# Refining a nanobody against dephospho-CoA kinase

The target is bacterial dephospho-CoA kinase: MKIIGIGGMNGSGKDTVAKYLSEKFGFLNASATEMFLEELKKRGWPPDRESKRKLSAEWRREFGLGVIVDKGVELFNADPKKYKGLAVGSLRNPGEADRVHELGGIMLWVDAEPSIRYERIQKNLAERKGTHVEENKTFEEFLAEEKAEMKHSGDAATLSMGDVKARADITLDNSANVDSFKKTIEKALAAYL

The starting nanobody, numbered sequentially: QVQLVESGGGSVQAGGSLRLSCAASGTTLKIFVVGWFRQAPGKEREGVAALFVNSGYTYYADSVKGRFTVSLDNAKNTVYLQMNSLKPEDTALYYCAALFLDGGTIRGGVDDLYWGQGTQVTVSA

Predicted structure:
């Protein structure tokens, strides 16, 4: 089973990787976000950031640091001939990256120019709110929060994007257009796909 | 211009070994990602091994795992494929392909995947 784990900077377009692998190469797109939302719905918990963080910490303590990857493997094995491989997106903990490698998979990190990532985040917030983004952060505030997210917290059950990046086998830049980024994915993974 | 030249192919009996080389020239850039591919007559080209230079991660297809080893000599900008315990099923035209970067990040539309011409490997029963 081919396994590709995906992490990346906020606003980098990292979701595009798993979507493209699914659409073009027949991979199962196992979304960490969808897994959390389904479980939150089953529990009757609100689908907010605090509930996701709490659930994530609980799952890691109960089922191990690779729980998201393992749940993706379970989905793949439910119909193993349907898919050519497994793509597990939105990995934010180093234990998930370690699990990808333990299973013989590859870890990707997706990035883009900070100004481009900031603009993409602001555009997404405006589209969700439908009017304007009065409470949006400045670019300088965005950079400061991002720098803090890249530092390790010391608690293995918490998010550590810097430790996920450190485990990446390759970094992909998504600063240009989507067609260029799709070609980047294909070139980087030519022998693996 | 960047060129990749494979060598080390030939004929060997089953159970034998060969070492393929893939030498890069025409660039000051270093190999960043390299793949070995093979194509048997009447079959599609398949990836058999890859090396991701910055992490040291290696990939091997199930059909060659434990028998093939990919390595890089940075000083010579040359990639090797050590092929042990060869089987008749390993008979194919073998290619290398590489990405060259000054850094660890691949950008679409700027970085290109370069291909060698191939070297024949023939394994007799």
């Amino acid at each position: 089973m081919k396994i590709i784990g995906i992490g990346g900077m906020n606003g980098s377009g990292k979701d595009t990787v798993a979507k493209y692998l699914s659409e073009k190469f027949g991979f199962l797109n196992a979304s960490a976000t969808e897994m959390f939302l389904e479980e939150l719905k089953k529990r009757g918990w609100p689908p907010d950031r605090e509930s996701k963080r709490k659930l994530s910490a609980e799952w890691r303590r109960e089922f191990g640091l690779g729980v998201i990857v393992d749940k993706g493997v379970e989905l793949f094995n439910a119909d193993p001939k349907k898919y050519k491989g497994l793509a597990v997106g939105s990995l934010r903990n180093p234990g998930e990256a370690d699990r990808v490698h333990e299973l013989g998979g590859i870890m990707l990190w997706v990035d883009a120019e900070p100004s481009i990532r900031y603009e993409r985040i602001q555009k997404n917030l405006a589209e969700r709110k439908g009017t304007h983004v009065e409470e949006n952060k400045t670019f300088e505030e965005f950079l400061a929060e991002e720098k803090a997210e890249m530092k390790h917290s010391g608690d293995a059950a918490t998010l550590s994007m810097g430790d996920v990046k450190a485990r990446a086998d390759i970094t992909l830049d998504n600063s240009a257009n989507v067609d260029s980024f799709k070609k980047t994915i294909e070139k980087a993974l030519a022998a693996y796909l | 211009q960047v060129q990749l030249v494979e060598s080390g192919g030939g004929s060997v009996q089953a159970g034998g070994s060969l070492r393929l080389s893939c030498a890069a020239s025409g660039t000051t850039l270093k190999i960043f990602v390299v793949g070995w591919f093979r194509q048997a007559p009447g079959k599609e080209r398949e990836g058999v091994a890859a090396l991701f230079v910055n992490s040291g991660y290696t990939y091997y297809a199930d059909s060659v795992k434990g028998r093939f080893t990919v390595s890089l000599d940075n000083a010579k900008n040359t990639v090797y494929l050590q092929m042990n315990s060869l089987k008749p099923e390993d008979t194919a035209l073998y290619y290398c392909a590489a990405l060259f970067l000054d850094g660890g990040t691949i950008r679409g539309g700027v970085d290109d995947l370069y291909w060698g011409q191939g070297t024949q490997v023939t394994v007799s029963a």

All structures and binding effects described here are computed, not measured.

## Step 1: G104S

The binder's Gly104, in CDR3, only grazes the target's Thr171. One would expect the G104S variant to bind about as tightly as the starting design, which remains the template, the best design so far. Serine also grazes Thr171, so its hydroxyl seems to find little to do.

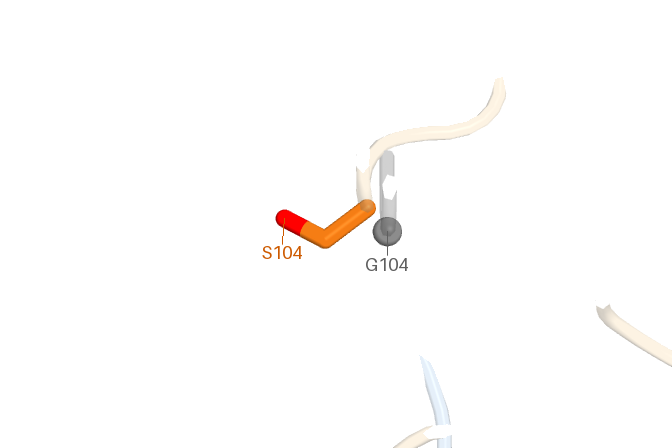
G104S, with no target residue near enough to draw; close-ups show old side chains in gray, new ones in orange and target residues in blue. Here and below, any dashes link polar atoms that lie close in one sampled model; some don't hold up in repeat predictions, and the text doesn't count them.

## Step 2: F32I

Phe32, in CDR1, rests against Ile170 on a target strand. With F32I, predicted binding holds steady, and the template stays. Isoleucine makes no lasting contact, suggesting that the ring's packing contributes little.

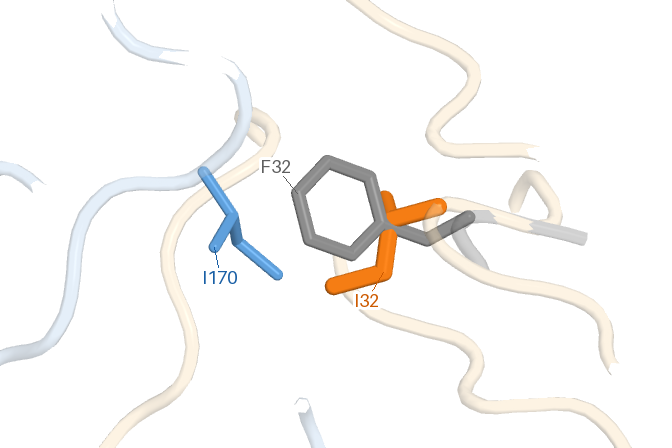
F32I beside the target's Ile170.

## Step 3: G108W

The backbone of Gly108, in CDR3, hydrogen-bonds to Thr184 on a target helix. The G108W variant is predicted to associate less readily than the template and is dropped. Tryptophan lies against the target's Ser180, but the hydrogen bond is gone. A bulky residue may distort a loop that relies on glycine's flexibility.

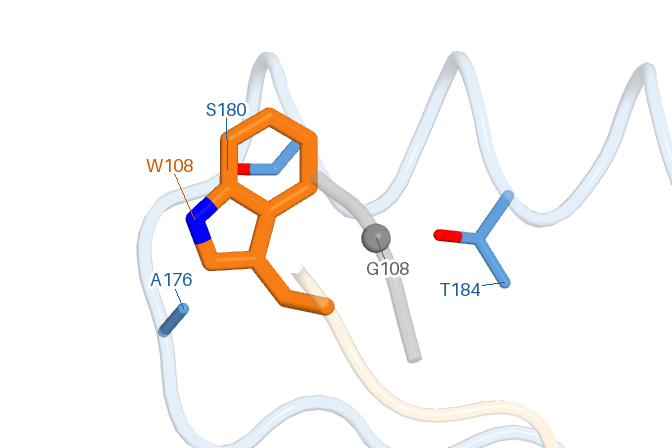
G108W with the target's Ala176, Ser180 and Thr184.

## Step 4: D111S

Asp111, in CDR3, hydrogen-bonds through its backbone to the target's Lys187. The D111S variant's modelled binding parallels the template's, so it is not adopted. Serine keeps the bond, which needs no particular side chain. The binder's Gly108 loses its bond to Thr184, so that loss alone probably does not explain step 3.

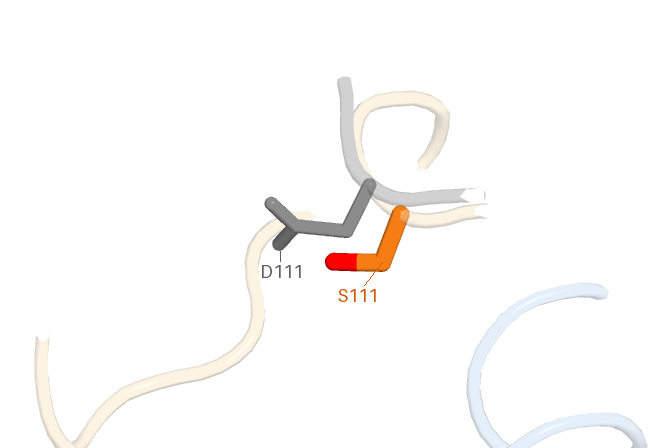
D111S, with no target residue close enough to show.

## Step 5: V33R

Val33, in CDR1, lightly brushes the target's Ile170 and Ala188. The computed verdict on V33R is a large loss in affinity, and the template stands. No reliable bound arrangement emerges. A long, charged side chain probably cannot fit against this nonpolar patch.

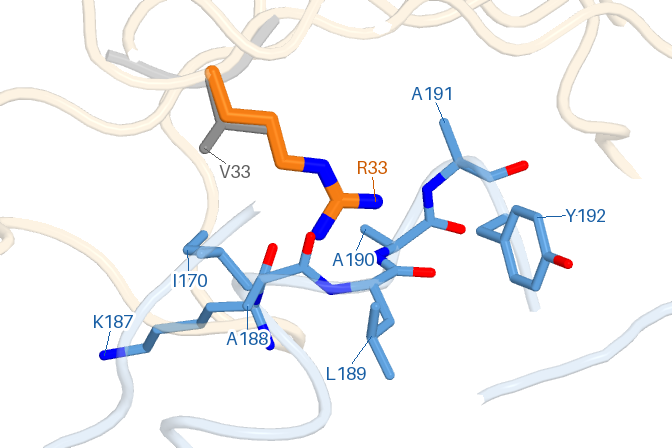
V33R, overlaid on the earlier design's pose, with the target's Ile170 and Lys187 through Tyr192.

## Step 6: F32Y

The template still has Phe32 against the target's Ile170. One would expect the F32Y variant to bind more tightly, and it becomes the template. Tyrosine keeps that contact, while the binder's Val33 settles onto Ile170 and its Thr105 onto the target's Leu172. The hydroxyl shows no hydrogen bond to the target here, so the gain may come from subtly better seating of the loops.

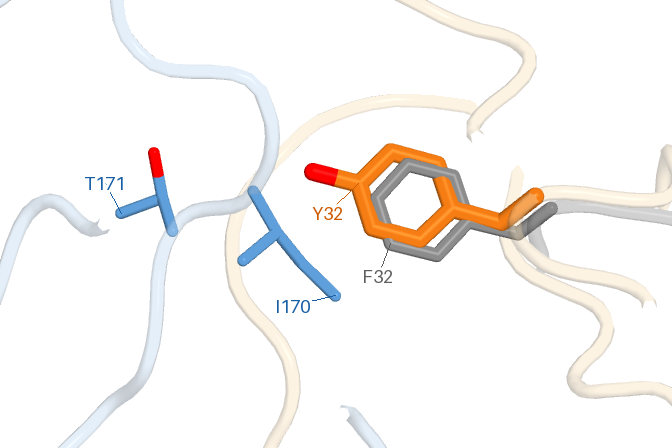
F32Y near the target's Ile170 and Thr171.

## Step 7: Y57R

Tyr57, in CDR2, hydrogen-bonds to the target's backbone at Gly104 and Gly105 and lies against its Gly105, Ile106 and Asp169. With Y57R, predicted binding improves, and the replacement is carried forward.

Arginine forms a salt bridge with Asp169 and hydrogen-bonds to the target's His101. The binder's Tyr32 and Asn54 gain hydrogen bonds to the target backbone at Thr171 and Ala168, while its Leu99 shifts from Lys187 to Ala188. A flexible side chain may suit these target loops better than a rigid ring, letting its neighbours settle.

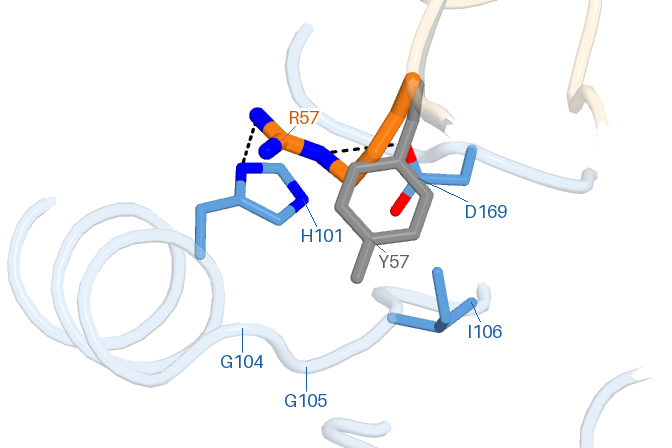
Y57R among the target's His101, Gly104, Gly105, Ile106 and Asp169.

## Step 8: D112L

Asp112, in CDR3, forms a salt bridge with the target's Lys187. The D112L variant is predicted to associate less readily than the template and is set aside. Leucine finds no stable partner. Losing the charge pair is the likely cost, and new contacts by the binder's Ala50 and Tyr59 do not make up for it.

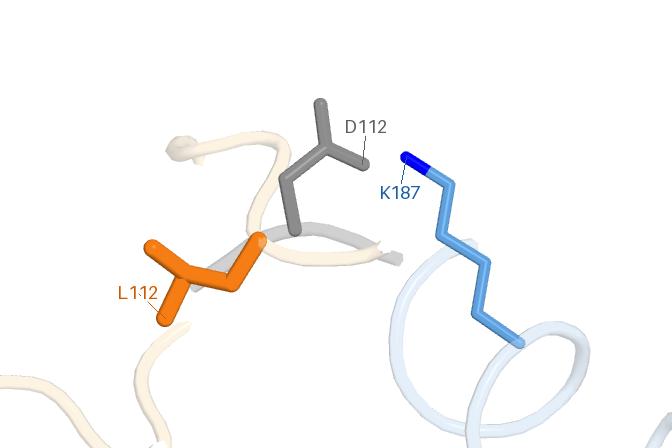
D112L beside the target's Lys187.

## Step 9: Y32N

The binder's Tyr32 now hydrogen-bonds to the backbone of the target's Thr171. The Y32N variant's computed binding matches the template's, and tyrosine is retained. Asparagine merely brushes the target's Ile170, so neither the ring nor its hydrogen bond appears essential. The contacts do not explain why the gain from step 6 survives.

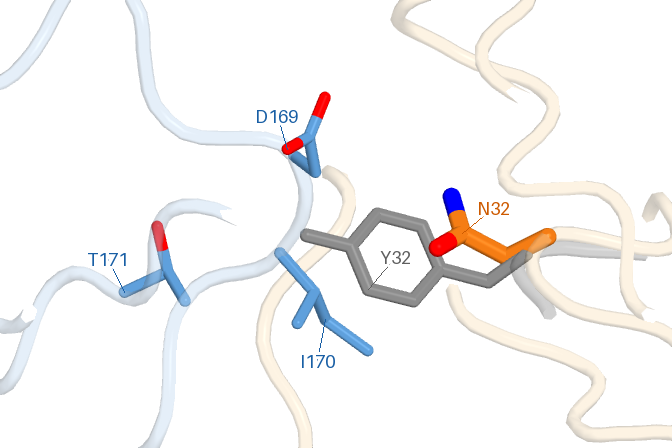
Y32N with the target's Asp169, Ile170 and Thr171.

## Step 10: A50K

Ala50, in CDR2, sits just within reach of the target's Ala191. The prediction for A50K is a steep drop in affinity, leaving the template unchanged. Lysine reaches the target's last residues, Tyr192 and Leu193, and hydrogen-bonds to their backbone, but the binder's Phe37 loses contact with Ala190. Crowding and partial burial of a charge probably outweigh the added contacts.

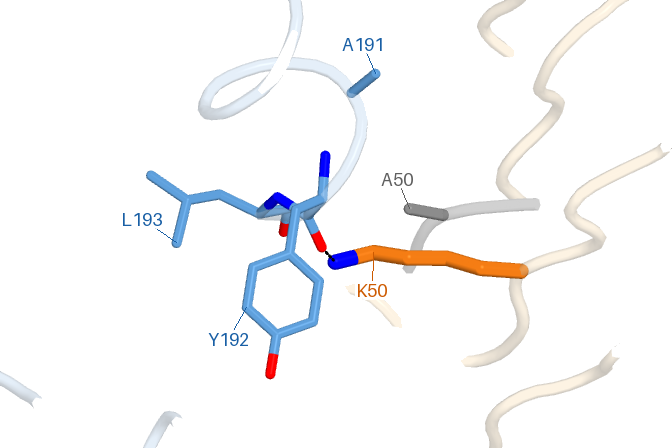
A50K with the target's Ala191, Tyr192 and Leu193.

## Step 11: R57L

The binder's Arg57 engages the target's His101 and pairs with its Asp169. One would expect the R57L variant to bind just as tightly as the template, which keeps arginine. Leucine lies against the target's Ile106 and Asp169 with no salt bridge. Nonpolar packing may substitute for the polar contacts, or the gain in step 7 may owe more to removing tyrosine than to adding charge.

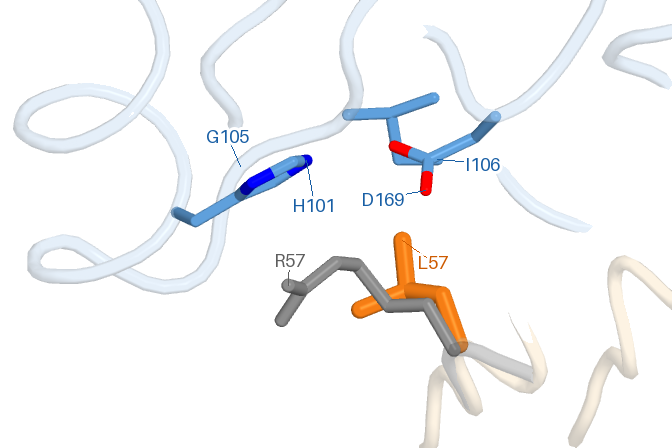
R57L among the target's His101, Gly105, Ile106 and Asp169.

## Step 12: Y59H

Tyr59, in CDR2, leans on the target's Tyr192. With Y59H, modelled binding is essentially unchanged, and the template stays. Histidine makes the same contact, so a smaller ring seems sufficient.

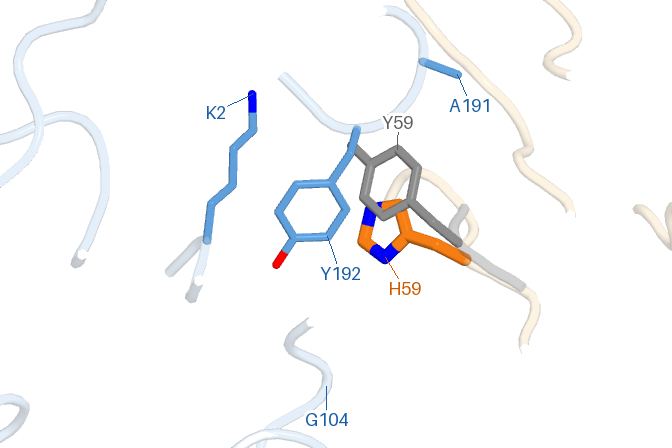
Y59H with the target's Lys2, Gly104, Ala191 and Tyr192.

## Step 13: L99R

Leu99, in CDR3, sits against the target's Ala188. The L99R variant is predicted to associate far less readily than the template and is discarded. The complex has no dependable arrangement. Arginine probably brings too much length and charge to a nonpolar spot, and the target's neighbouring Lys187 may repel it.

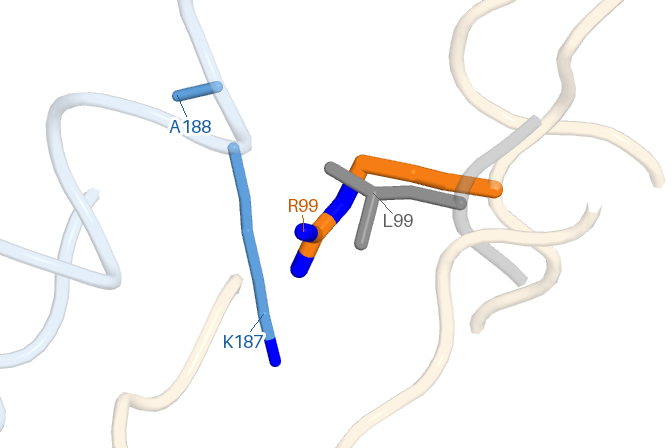
L99R near the target's Lys187 and Ala188.

## Step 14: V33T, L101V and I106V

The binder's Val33 touches the target's Ile170, while Leu101, in CDR3, has no lasting contact. The binder's Ile106, also in CDR3, pairs backbone to backbone with the target's Thr171 and Asp173 and rests on Leu172 and Thr184. The triple variant's predicted binding parallels the template's, so none of these replacements is kept.

Thr33 still touches Ile170, Val101 stays clear of the target, and Val106 keeps the pairing while also reaching Ala188. These conservative changes seem tolerated, though opposing effects could cancel.

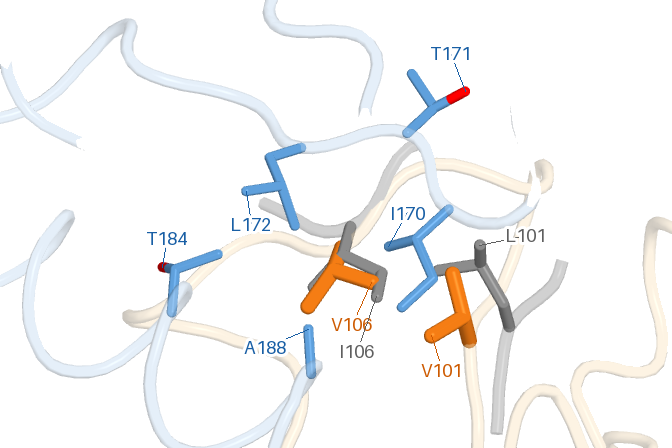
I106V and L101V, with the target's Ile170, Thr171, Leu172, Thr184 and Ala188.

## Step 15: S55T, Y59W and I106V

Ser55, in CDR2, hydrogen-bonds to the target's Asp169. The binder's Tyr59 leans on Tyr192, and its Ile106 pairs with the target strand. The computed verdict on S55T, Y59W and I106V together is a gain in affinity, and all three enter the template.

Thr55 keeps the hydrogen bond, Trp59 covers the target's Ala191 as well as Tyr192, and Val106 preserves the backbone pairing. The binder's Arg57 also gains a hydrogen bond to the backbone of the target's Gly105. Broader coverage of the helix is a plausible cause, but no single replacement can be credited.

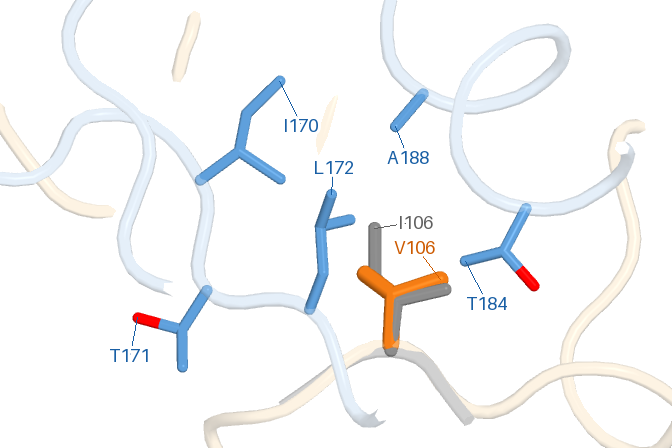
I106V with the target's Ile170, Thr171, Leu172, Thr184 and Ala188.

## Step 16: F52Y

Phe52, in CDR2, nestles against the target's Ile106, Asp169 and Ile170. One would expect the F52Y variant to bind more weakly than the template, so phenylalanine stays. Tyrosine touches the same residues, but the binder's Arg57 loses its bond to Gly105 and its Leu99 leaves Ala188. The hydroxyl may be buried without a partner, nudging the interface out of place.

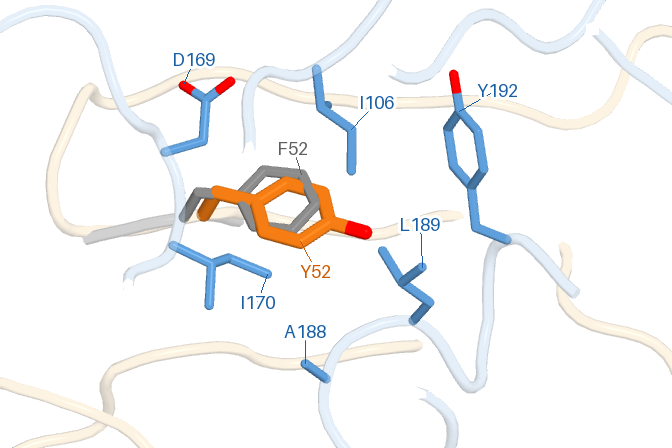
F52Y among the target's Ile106, Asp169, Ile170, Ala188, Leu189 and Tyr192.

## The final design

The best design is the template from step 15, carrying F32Y, S55T, Y57R, Y59W and I106V. It is predicted to bind far better than the starting nanobody, with a confidently modelled interface.

Its sequence is: QVQLVESGGGSVQAGGSLRLSCAASGTTLKIYVVGWFRQAPGKEREGVAALFVNTGRTWYADSVKGRFTVSLDNAKNTVYLQMNSLKPEDTALYYCAALFLDGGTVRGGVDDLYWGQGTQVTVSA

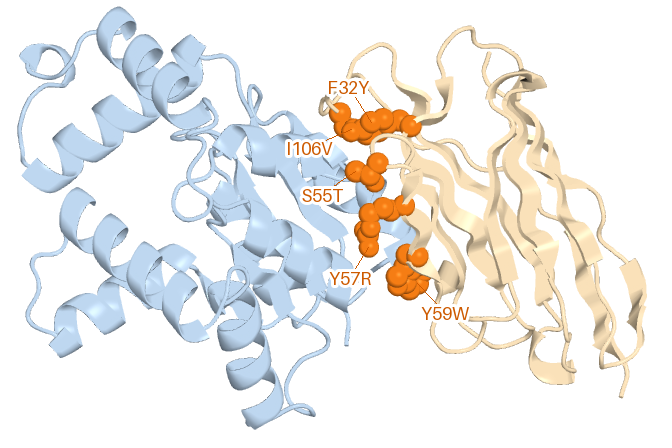
The final complex, with the target in pale blue, the binder in pale orange and the side chains that differ from the start as orange spheres.

## What this target wants

The predictions favor a binder that pairs its CDR3 backbone with the target strand at Thr171 and Asp173, using valine or isoleucine at binder position 106. They also favor covering Ile170 and the helix from Ala188 to Tyr192 with largely nonpolar side chains: the binder's Val33, Phe37, Phe52, Leu99 and a ring at 59.

Among polar contacts, the binder's Asp112 opposite the target's Lys187 has the clearest support, and serine or threonine at binder position 55 keeps a hydrogen bond to Asp169. At binder position 57, arginine is favored over tyrosine, with leucine doing about as well. At 32, tyrosine is favored over phenylalanine, though asparagine later matches it. Binder positions 104 and 111 accept serine without predicted benefit.

The predictions argue most strongly against long, positively charged side chains at binder positions 33, 50 and 99. They also disfavor tryptophan at 108, leucine at 112 and an added hydroxyl at 52.